The binder covers a mostly helical surface of its target, a nucleotidyltransferase from Eubacteriales, and reaches onto neighbouring loops and strands. The surface mixes hydrophobic side chains with acidic and basic ones. All structures and binding effects described here come from computation, not from experiment.

Target sequence: MQHDFHYISKHDPKVREAYKDIQAILREAQDLLRPKFTFRFDVVGSYKRNMITYDSKSNVGYDFDFNIEVNDDDETYKPKQLKNMLQKAIGAVCVKYGYDYPEDSTRVLTIKMKNRRESRILHSCDFAIVNNYTDEGYECQEYIHFDKQHGNYTWCEQPDGYYMLPEKIDWIKENGLWDVEMRDLYIGKKNKNDNPDIHSRAIFAMTVHEICQKRGFYEDEK

Starting binder sequence: VLDLDDPDDFDDAFMRFLEEFGGELLGNPGAPPRHRRPLSPEEREAALAAARRIRDHFPGSIRLPE

Predicted complex (target, then binder):
């Protein structure tokens, strides 16, 4: 279908208010779960990069992404137990802020803020449940994966993403390409995307790759 | 183990493609190795299948290994 994506700043008052509410939800969930386990949380994805988008032609709004890093070094709880306890704790709190109860999907728990009169999602927030570890000096991450077909919850290795992604992002910024070319190409790809299976993470990675290839990051000077 | 009809699994398969093959595709075959276990044959095939769908949907966006 037709898309008309626009950027919305993380400094926009409505975005800031939602961000503060989500942090408050997570802090209250921390208090509820403290007798069982503790966790930390960090915002990730497009909010962190100030590249949040919304499609004026759709009913899905904009989104937030957080990592919930659990502290369960003694392995007291199975992945299913952790995800279910987090779902229940976030659910008990988030409904008081006007969010729907968390949906349990393959990669994340998702809460949504809806405008019931207009049948629209104003924004949503995805929570990935992660464990960070070090393997032979390298920082690694795993997340709780839910296999809906078989009902299995497992720790699954988090891909690092696009090879040398932090270096490529820095290079794009250092060459003055971030504020216009990167943002224009990214939103252009989102507007052209008619495949709902292709998510923003893949589109972001493709955009980084394309700029780096076209603007000379990969040229080997001998 | 990944279900490419599930969008989250598709996304992870494509990220694994970029992680595994990004050095070759970018003309930097001597880059330091990523410290990850090798992909199983099934994971590798899923990664390549996801990349083909991306290439087909966005022509010219990525190059596939031979």
């Amino acid at each position: 279908m037709q898309h008309d994506f626009h950027y919305i700043s993380k400094h926009d008052p409505k975005v800031r208010e939602a961000y503060k509410d989500i942090q408050a939800i997570l802090r209250e969930a921390q208090d509820l779960l403290r007798p069982k386990f503790t966790f930390r949380f960090d915002v990730v994805g497009s909010y962190k990069r100030n590249m949040i988008t919304y499609d004026s032609k759709s009913n899905v709004g904009y989104d937030f992404d957080f990592n919930i890093e659990v502290n369960d070094d003694d392995e007291t709880y199975k992945p299913k137990q952790l995800k279910n306890m987090l779902q229940k704790a976030i659910g008990a709190v988030c409904v008081k802020y006007g969010y729907d109860y968390p949906e349990d999907s393959t990669r994340v728990l998702t809460i949504k803020m809806k405008n019931r009169r207009e049948s629209r999602i104003l924004h949503s927030c995805d929570f990935a449940i992660v464990n960070n570890y070090t393997d032979e000096g390298y920082e690694c991450q795993e997340y709780i994966h839910f296999d809906k077909q078989h009902g299995n919850y497992t720790w699954c290795e988090q891909p690092d993403g696009y090879y040398m992604l932090p270096e490529k992002i820095d290079w794009i910024k250092e060459n003055g390409l971030w504020d216009v070319e990167m943002r224009d190409l990214y939103i252009g790809k989102k507007n052209k995307n008619d495949n709902p299976d292709i998510h923003s993470r893949a589109i972001f990675a493709m955009t980084v790759h394309e700029i780096c290839q076209k603007r000379g990051f990969y040229e080997d000077e001998k | 183990v990944l279900d490419l009809d599930d969008p989250d699994d598709f996304d992870d398969a494509f990220m694994r493609f970029l992680e595994e093959f990004g050095g070759e595709l970018l003309g930097n075959p001597g880059a330091p190795p990523r410290h990850r276990r090798p992909l199983s044959p099934e994971e590798r095939e899923a990664a390549l299948a996801a990349a083909r769908r991306i290439r087909d949907h966005f022509p010219g966006s990525i190059r596939l290994p031979e």

The binder meets this surface with its first helix, the loop that follows, and the end of its second helix. Each trial makes a few swaps in the binder and is compared with the parent, the best design up to that point.

## Trial 1: positions 16 and 18

Do Arg16→Leu and Leu18→Ser improve, impair or maintain binding? They likely impair it severely. In the first helix, Arg16 rests against the target's Pro159, while Leu18 grazes its Tyr163 and Ala205. The swaps remove a charge and a hydrophobic side chain, but the variant cannot be placed reliably, so the cause is unclear.

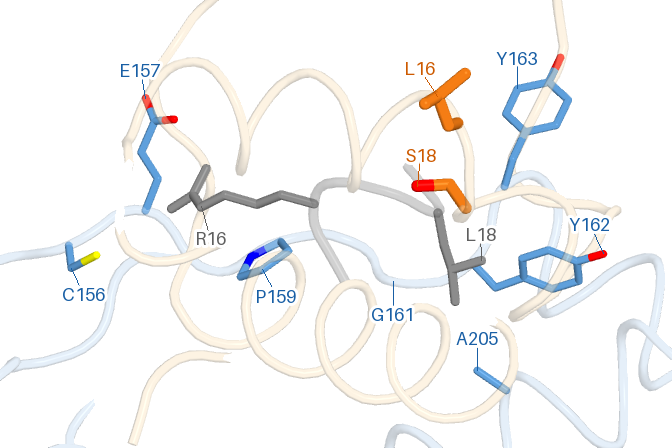
Arg16→Leu and Leu18→Ser, laid onto the parent's pose near the target's Pro159, Tyr163 and Ala205, with old side chains gray, new ones orange and target residues blue. Each close-up shows one of several predicted models, with close polar atoms joined by dashes; the text counts only contacts that most of the models share.

## Trial 2: positions 10 and 15

How do Phe10→Leu and Met15→Tyr change binding? They are predicted to boost it. Tyr15 keeps most of methionine's contacts, adds the target's Tyr162 and Leu165, and hydrogen-bonds to its Arg201 backbone. Leu10 largely gives up phenylalanine's contact with the target's Asp197 and Ile198. Fuller packing at 15 may explain the gain, though neither swap is tested alone. Both enter the parent.

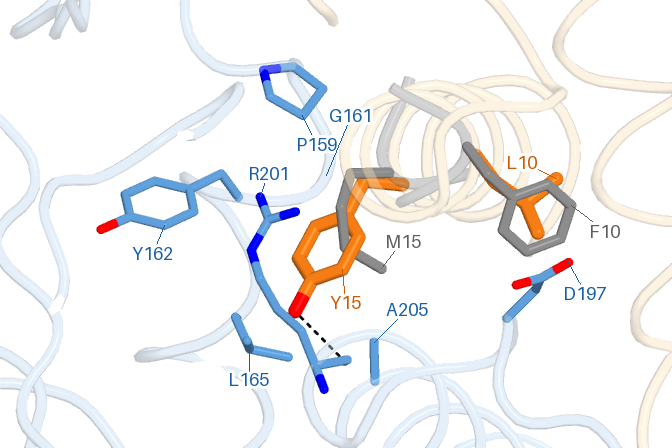
Met15→Tyr and Phe10→Leu with the target's Tyr162, Leu165, Asp197 and Arg201.

## Trial 3: positions 18 and 58

Do Leu18→Gln and Phe58→Ser affect binding? They seem to: predicted binding weakens greatly, with no dependable bound arrangement. Leu18 now lies against the target's Ala205 and His209. Phe58, just past the second helix, nestles among the target's Lys189, Asn193, Ile198, Ile203 and Met206. Polar replacements probably serve these largely hydrophobic contacts poorly.

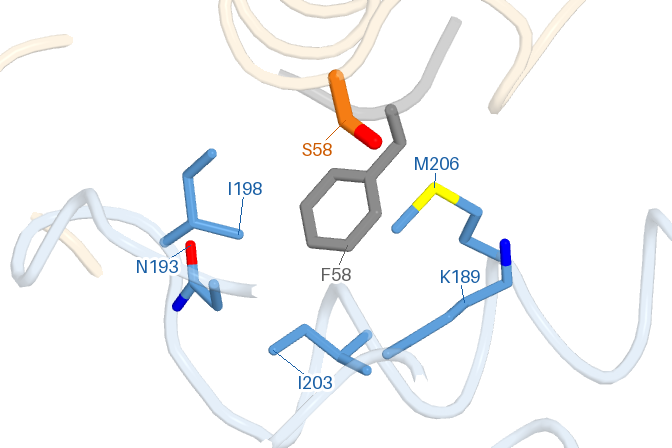
Phe58→Ser, laid onto the parent's pose, with the target's Lys189, Ile198, Ile203 and Met206.

## Trial 4: positions 16, 23 and 54

With Arg16→Trp, Gly23→Pro and Ile54→Phe, is the binder stronger or weaker than the parent? It is predicted to be far weaker, and its placement is uncertain. Proline may distort the first helix where Gly23 brushes the target's Tyr218. The new rings could also crowd the target, at Pro159 beside Arg16 or at Ile198 and Met206 beside Ile54.

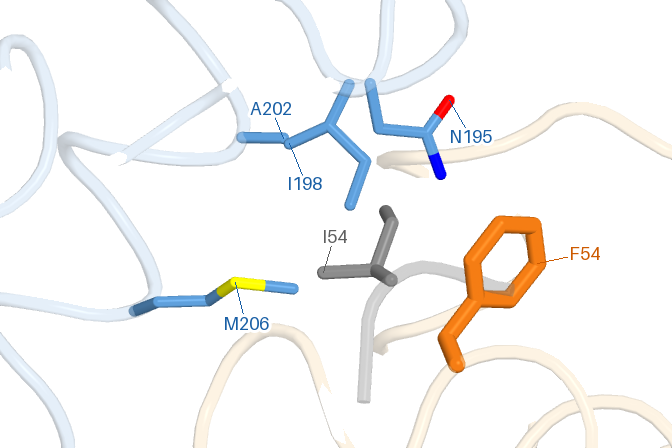
Ile54→Phe with the target's Ile198, Ala202 and Met206.

## Trial 5: positions 11 and 34

Do Asp11→Tyr and Arg34→Trp strengthen binding? No, modelled binding gets much weaker, and no trustworthy complex emerges. Asp11 sits against the target's Arg201, where a ring may not fit. Arg34, in the loop, lightly touches the target's Tyr138 and Asp160, and tryptophan removes a positive charge from that acidic neighbourhood.

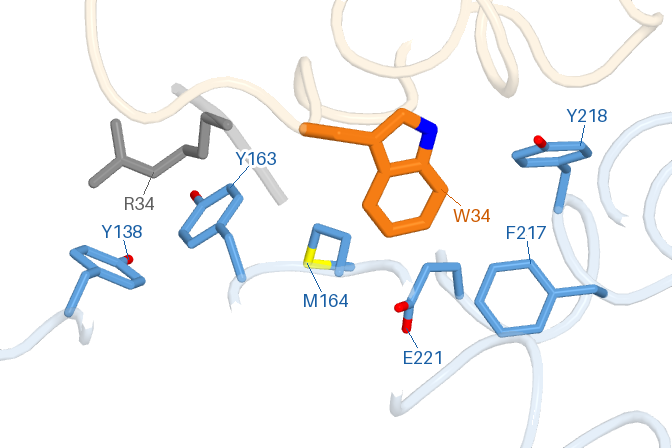
Arg34→Trp with the target's Tyr138, Tyr163 and Met164.

## Trial 6: positions 9 and 58

Are Asp9→Ser and Phe58→Leu likely to help, harm or preserve binding? They likely harm it badly, leaving the binder's position unresolved. Serine may be too short for Asp9's hydrogen bond to the target's His145. Leucine stays hydrophobic but may not fill the ring's place beside the target's Ile198, Ile203 and Met206.

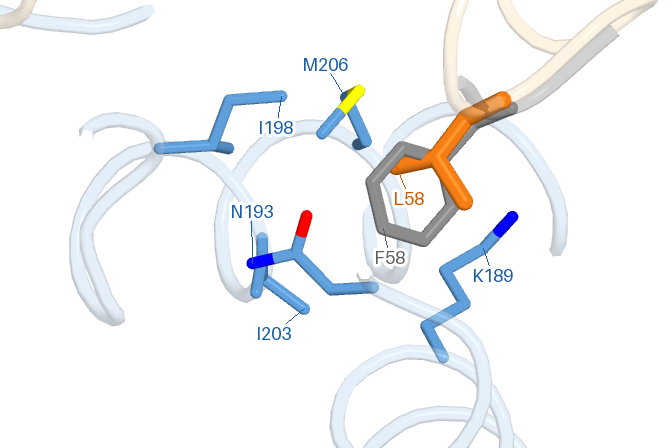
Phe58→Leu with the target's Asn193, Ile198, Ile203 and Met206.

## Trial 7: positions 3 and 9

What do Asp3→Glu and Asp9→Asn do to binding? They erode it, by prediction. Position 3 still only skims the target's Gln149, and Asn9 keeps the hydrogen bond to its His145. The lost charge may matter, as may the binder's Glu19 leaving the target's Asp160 and Met164, but the contacts offer no clear explanation.

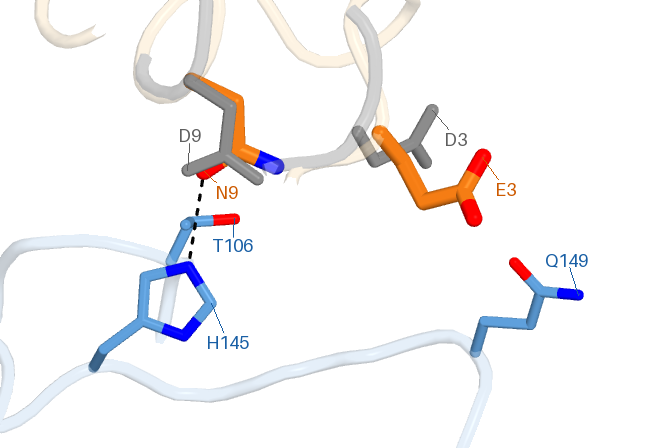
Asp9→Asn and Asp3→Glu with the target's Thr106, His145 and Gln149.

## Trial 8: positions 11 and 15

Do Asp11→Ala and Tyr15→Phe make a difference? They don't appear to: predicted binding is about the same. Ala11 still touches the target's Arg201. Phe15 keeps tyrosine's packing but loses the hydrogen bond to that arginine's backbone, while the binder's Asp8 gains bonds to the target's His199 and Arg201. The hydroxyl looks dispensable here. The parent stays unchanged.

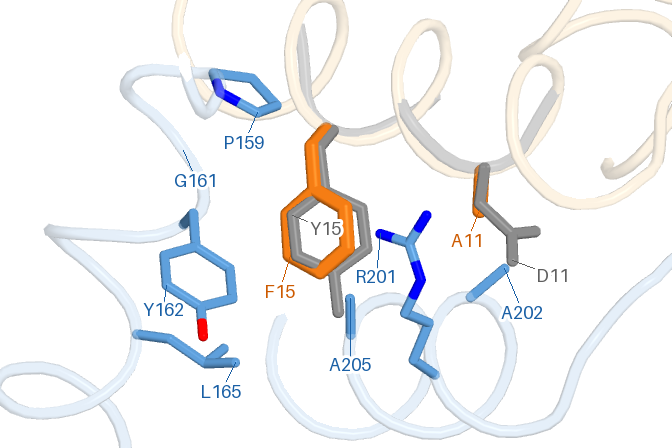
Tyr15→Phe and Asp11→Ala with the target's Tyr162, Leu165 and Arg201.

## Trial 9: positions 54 and 61

Do Ile54→Met and Ser61→Trp give a stronger binder or a weaker one? A much weaker one is predicted. Met54 keeps isoleucine's contacts with the target's Ile198 and Met206. Trp61, in the final loop, lies against the target's Met206 and His209 and bonds to the Met206 backbone, but forfeits serine's hydrogen bonds to the target's Lys189 and Glu210. Losing that polar link is a plausible cause.

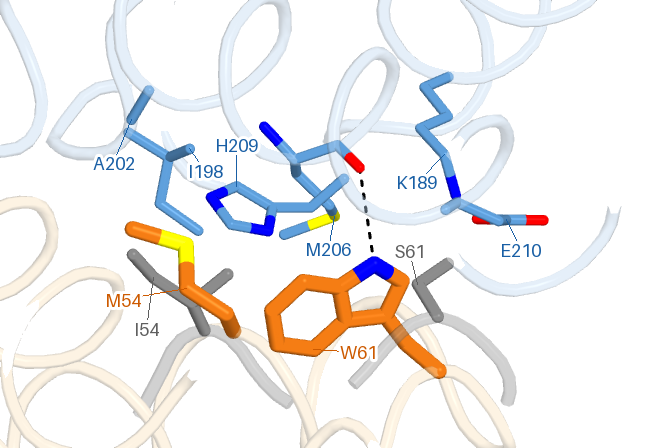
Ser61→Trp and Ile54→Met with the target's Lys189, Met206, His209 and Glu210.

## Trial 10: positions 7, 12 and 57

Is binding strengthened by Pro7→Arg, Asp12→Glu and His57→Met? No, it is expected to fall sharply, and the binder finds no convincing fit. In the parent, Asp12 forms salt bridges with the target's Arg107 and Arg201 and a hydrogen bond with its Tyr143, geometry that a longer acid might upset. Pro7 rests on the target's Asp197 and His199. His57 hydrogen-bonds to the target's Asp194 and Asn195, which methionine's side chain is ill suited to do.

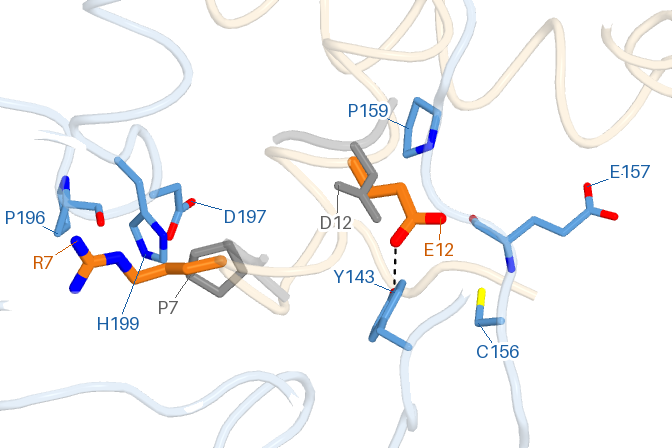
Asp12→Glu and Pro7→Arg with the target's Tyr143, Pro159, Asp197 and His199.

## Trial 11: positions 11, 16 and 22

Should Asp11→Arg, Arg16→Phe and Gly22→Asn improve, impair or maintain binding? They likely impair it greatly, and the modelled complex is unreliable. Arg11 would bring bulk and like charge to the target's Arg201. Phe16 removes a charge beside the target's Pro159, and Asn22 adds a side chain near its His209 and Tyr218. Any of these could contribute.

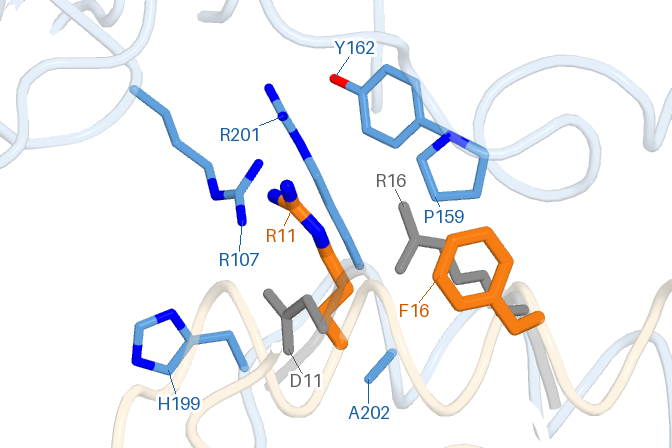
Asp11→Arg and Arg16→Phe with the target's Arg107, Pro159 and Arg201.

## Trial 12: positions 15 and 22

How does binding respond to Tyr15→His and Gly22→Leu? It is computed to erode. The smaller, more polar His15 loses the target's Tyr162, Leu165 and Ala205, along with the bond to its Arg201 backbone. Leu22 picks up Tyr162, but the binder's Leu18 leaves the target's Ala205 and His209. Poorer hydrophobic packing along this helix seems a reasonable explanation.

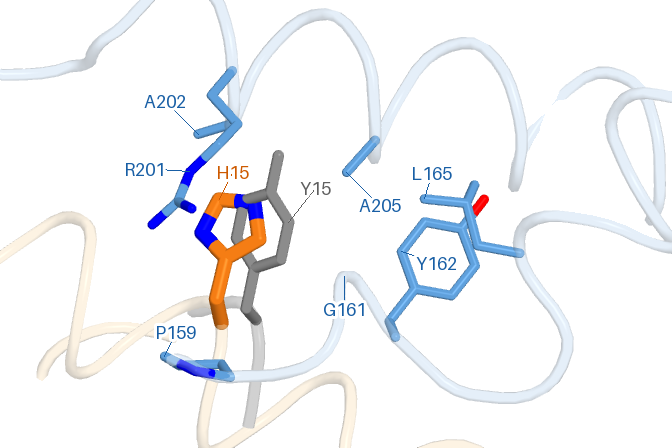
Tyr15→His with the target's Tyr162, Leu165, Arg201 and Ala205.

## Trial 13: positions 15 and 26

Do Tyr15→Arg and Leu26→Phe alter binding? They seem to: predicted binding drops steeply. Arg15 hydrogen-bonds to the target's Gln158 and Pro159 backbone, but loses Leu165 and Ala205 and carries positive charge close to the target's Arg107 and Arg201. That repulsion probably outweighs the new bonds. At the helix's end, Phe26 keeps the target's Tyr218 and trades its Gln213 for His209.

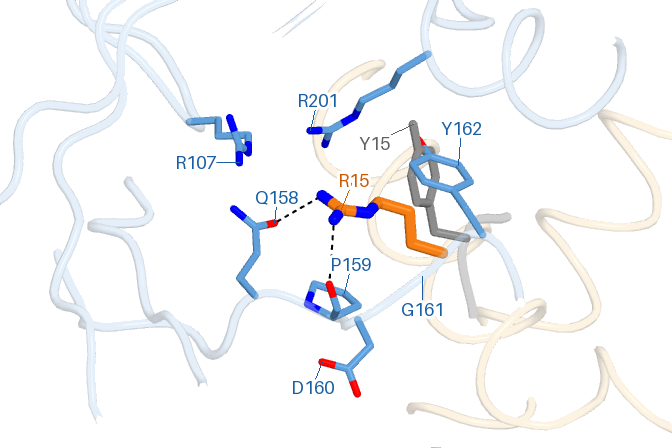
Tyr15→Arg with the target's Arg107, Gln158, Pro159 and Arg201.

## Trial 14: positions 23 and 36

Is the variant with Gly23→Ala and Arg36→Leu stronger or weaker than the parent? Neither; it is predicted to bind about equally. Ala23 gains contact with the target's Tyr163. Leu36 gives up arginine's salt bridges to the target's Asp135 and Glu157 and finds no lasting partner. Those loop bridges may be worth little, or gains elsewhere may offset them. Neither swap is kept.

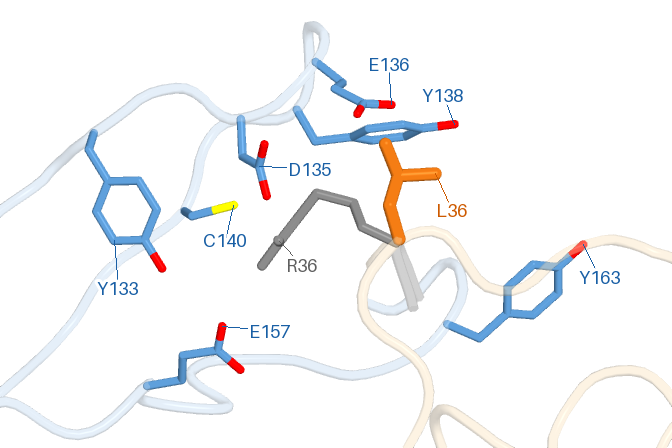
Arg36→Leu with the target's Asp135, Tyr138, Cys140 and Glu157.

## Trial 15: positions 11 and 31

Do Asp11→Ala and Ala31→Arg strengthen binding? Yes, modelled binding strengthens. Ala31 has no steady partner in the parent, whereas Arg31 reaches from the loop to form a salt bridge with the target's Glu167. Ala11 stays against the target's Arg201, and the binder's Asp8 again bonds to His199 and Arg201. The new bridge is an appealing explanation, but it is never tested alone. Both swaps join the parent.

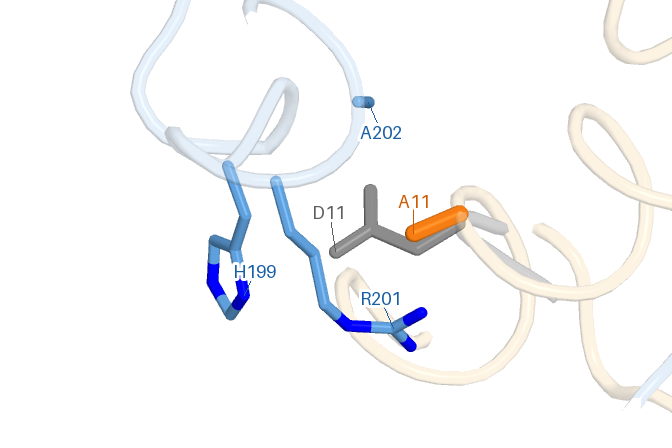
Asp11→Ala with the target's His199, Arg201 and Ala202.

## Trial 16: positions 12, 31 and 58

Are Asp12→Trp, Arg31→Tyr and Phe58→Tyr likely to improve, impair or maintain binding? They likely impair it heavily. Trp12 lies against the target's Arg107 and Tyr143 but loses aspartate's salt bridges and hydrogen bond. Tyr31 exchanges the bridge to the target's Glu167 for contact with Met164, Phe217 and Glu221. Tyr58 bonds to the target's Lys189 backbone but leaves Asn193 and Ile198. The added aromatic surface apparently cannot repay these losses.

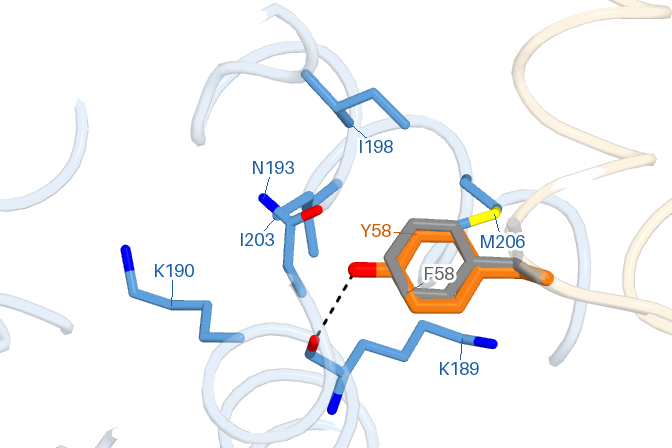
Phe58→Tyr with the target's Lys189, Asn193, Ile198 and Met206.

## Trial 17: positions 15, 26 and 54

How do Tyr15→Met, Leu26→Tyr and Ile54→Leu change binding? They boost it, by prediction. Leu26 has no stable contact in this parent, while Tyr26 hydrogen-bonds to the target's His209 and lies against Gln213 and Tyr218. Leu54 adds the target's Ala202 to Ile198 and Met206. The restored Met15 gives up the target's Leu165 and Arg201 but forms a backbone hydrogen bond with Gly161. The binder's Glu19 also gains a salt bridge to the target's Lys168. The credit cannot be divided, and all three swaps carry forward.

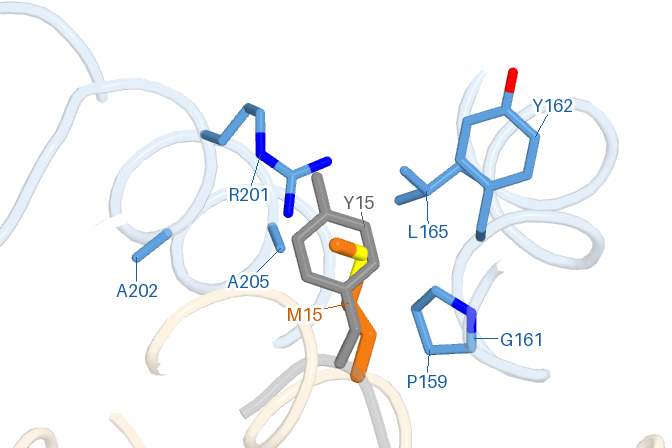
Tyr15→Met with the target's Pro159, Gly161, Tyr162 and Ala205.

## Trial 18: positions 16 and 58

Do Arg16→Gln and Phe58→Met affect binding? They seem to: predicted binding weakens. Gln16 keeps the contact with the target's Pro159, though without the charge. Met58 still touches the target's Lys189, Asn193 and Met206 but loses Ile198 and Ile203, suggesting that a flexible chain fills this site less well than the ring.

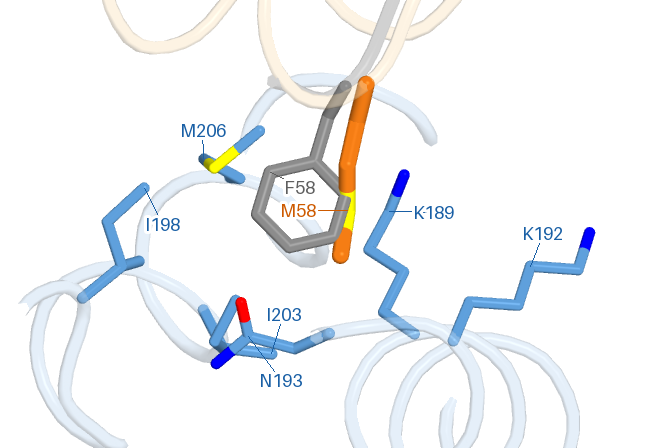
Phe58→Met with the target's Lys189, Ile198, Ile203 and Met206.

## What this target wants

The best design comes from trial 17 and is predicted to bind far better than the start, with a confidently modelled interface. Its net swaps are Phe10→Leu, Asp11→Ala, Leu26→Tyr, Ala31→Arg and Ile54→Leu.

Final binder sequence: VLDLDDPDDLADAFMRFLEEFGGELYGNPGRPPRHRRPLSPEEREAALAAARRLRDHFPGSIRLPE

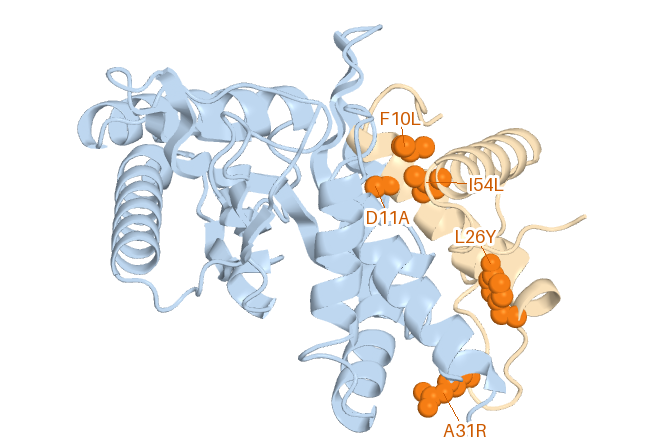
The final complex, with the target pale blue, the binder pale orange and side chains that differ from the start as orange spheres.

Because swaps always come in groups, each preference is an inference. The predictions favor hydrophobic side chains at the heart of the interface: methionine, tyrosine or phenylalanine at binder position 15, by the target's Pro159 and Tyr162; leucine at 18, by its His209; and leucine at 54 with phenylalanine at 58, against its Ile198 and Met206. Every variant that replaces Phe58 fares worse, as does every one that replaces Arg16, although the contacts there do not say why.

Around this core, the predictions favor matched polar partners. The binder's Asp12 meets the target's Arg107, Arg201 and Tyr143; Asp9 meets His145; Tyr26 meets His209; Arg31 meets Glu167 and Asp220; and Ser61 meets Lys189 and Glu210. A small residue suits position 11.

They disfavor positive charge at 11 or 15 near the target's arginines, polar replacements at 18, and large rings that displace the polar bonds at 12 or 61.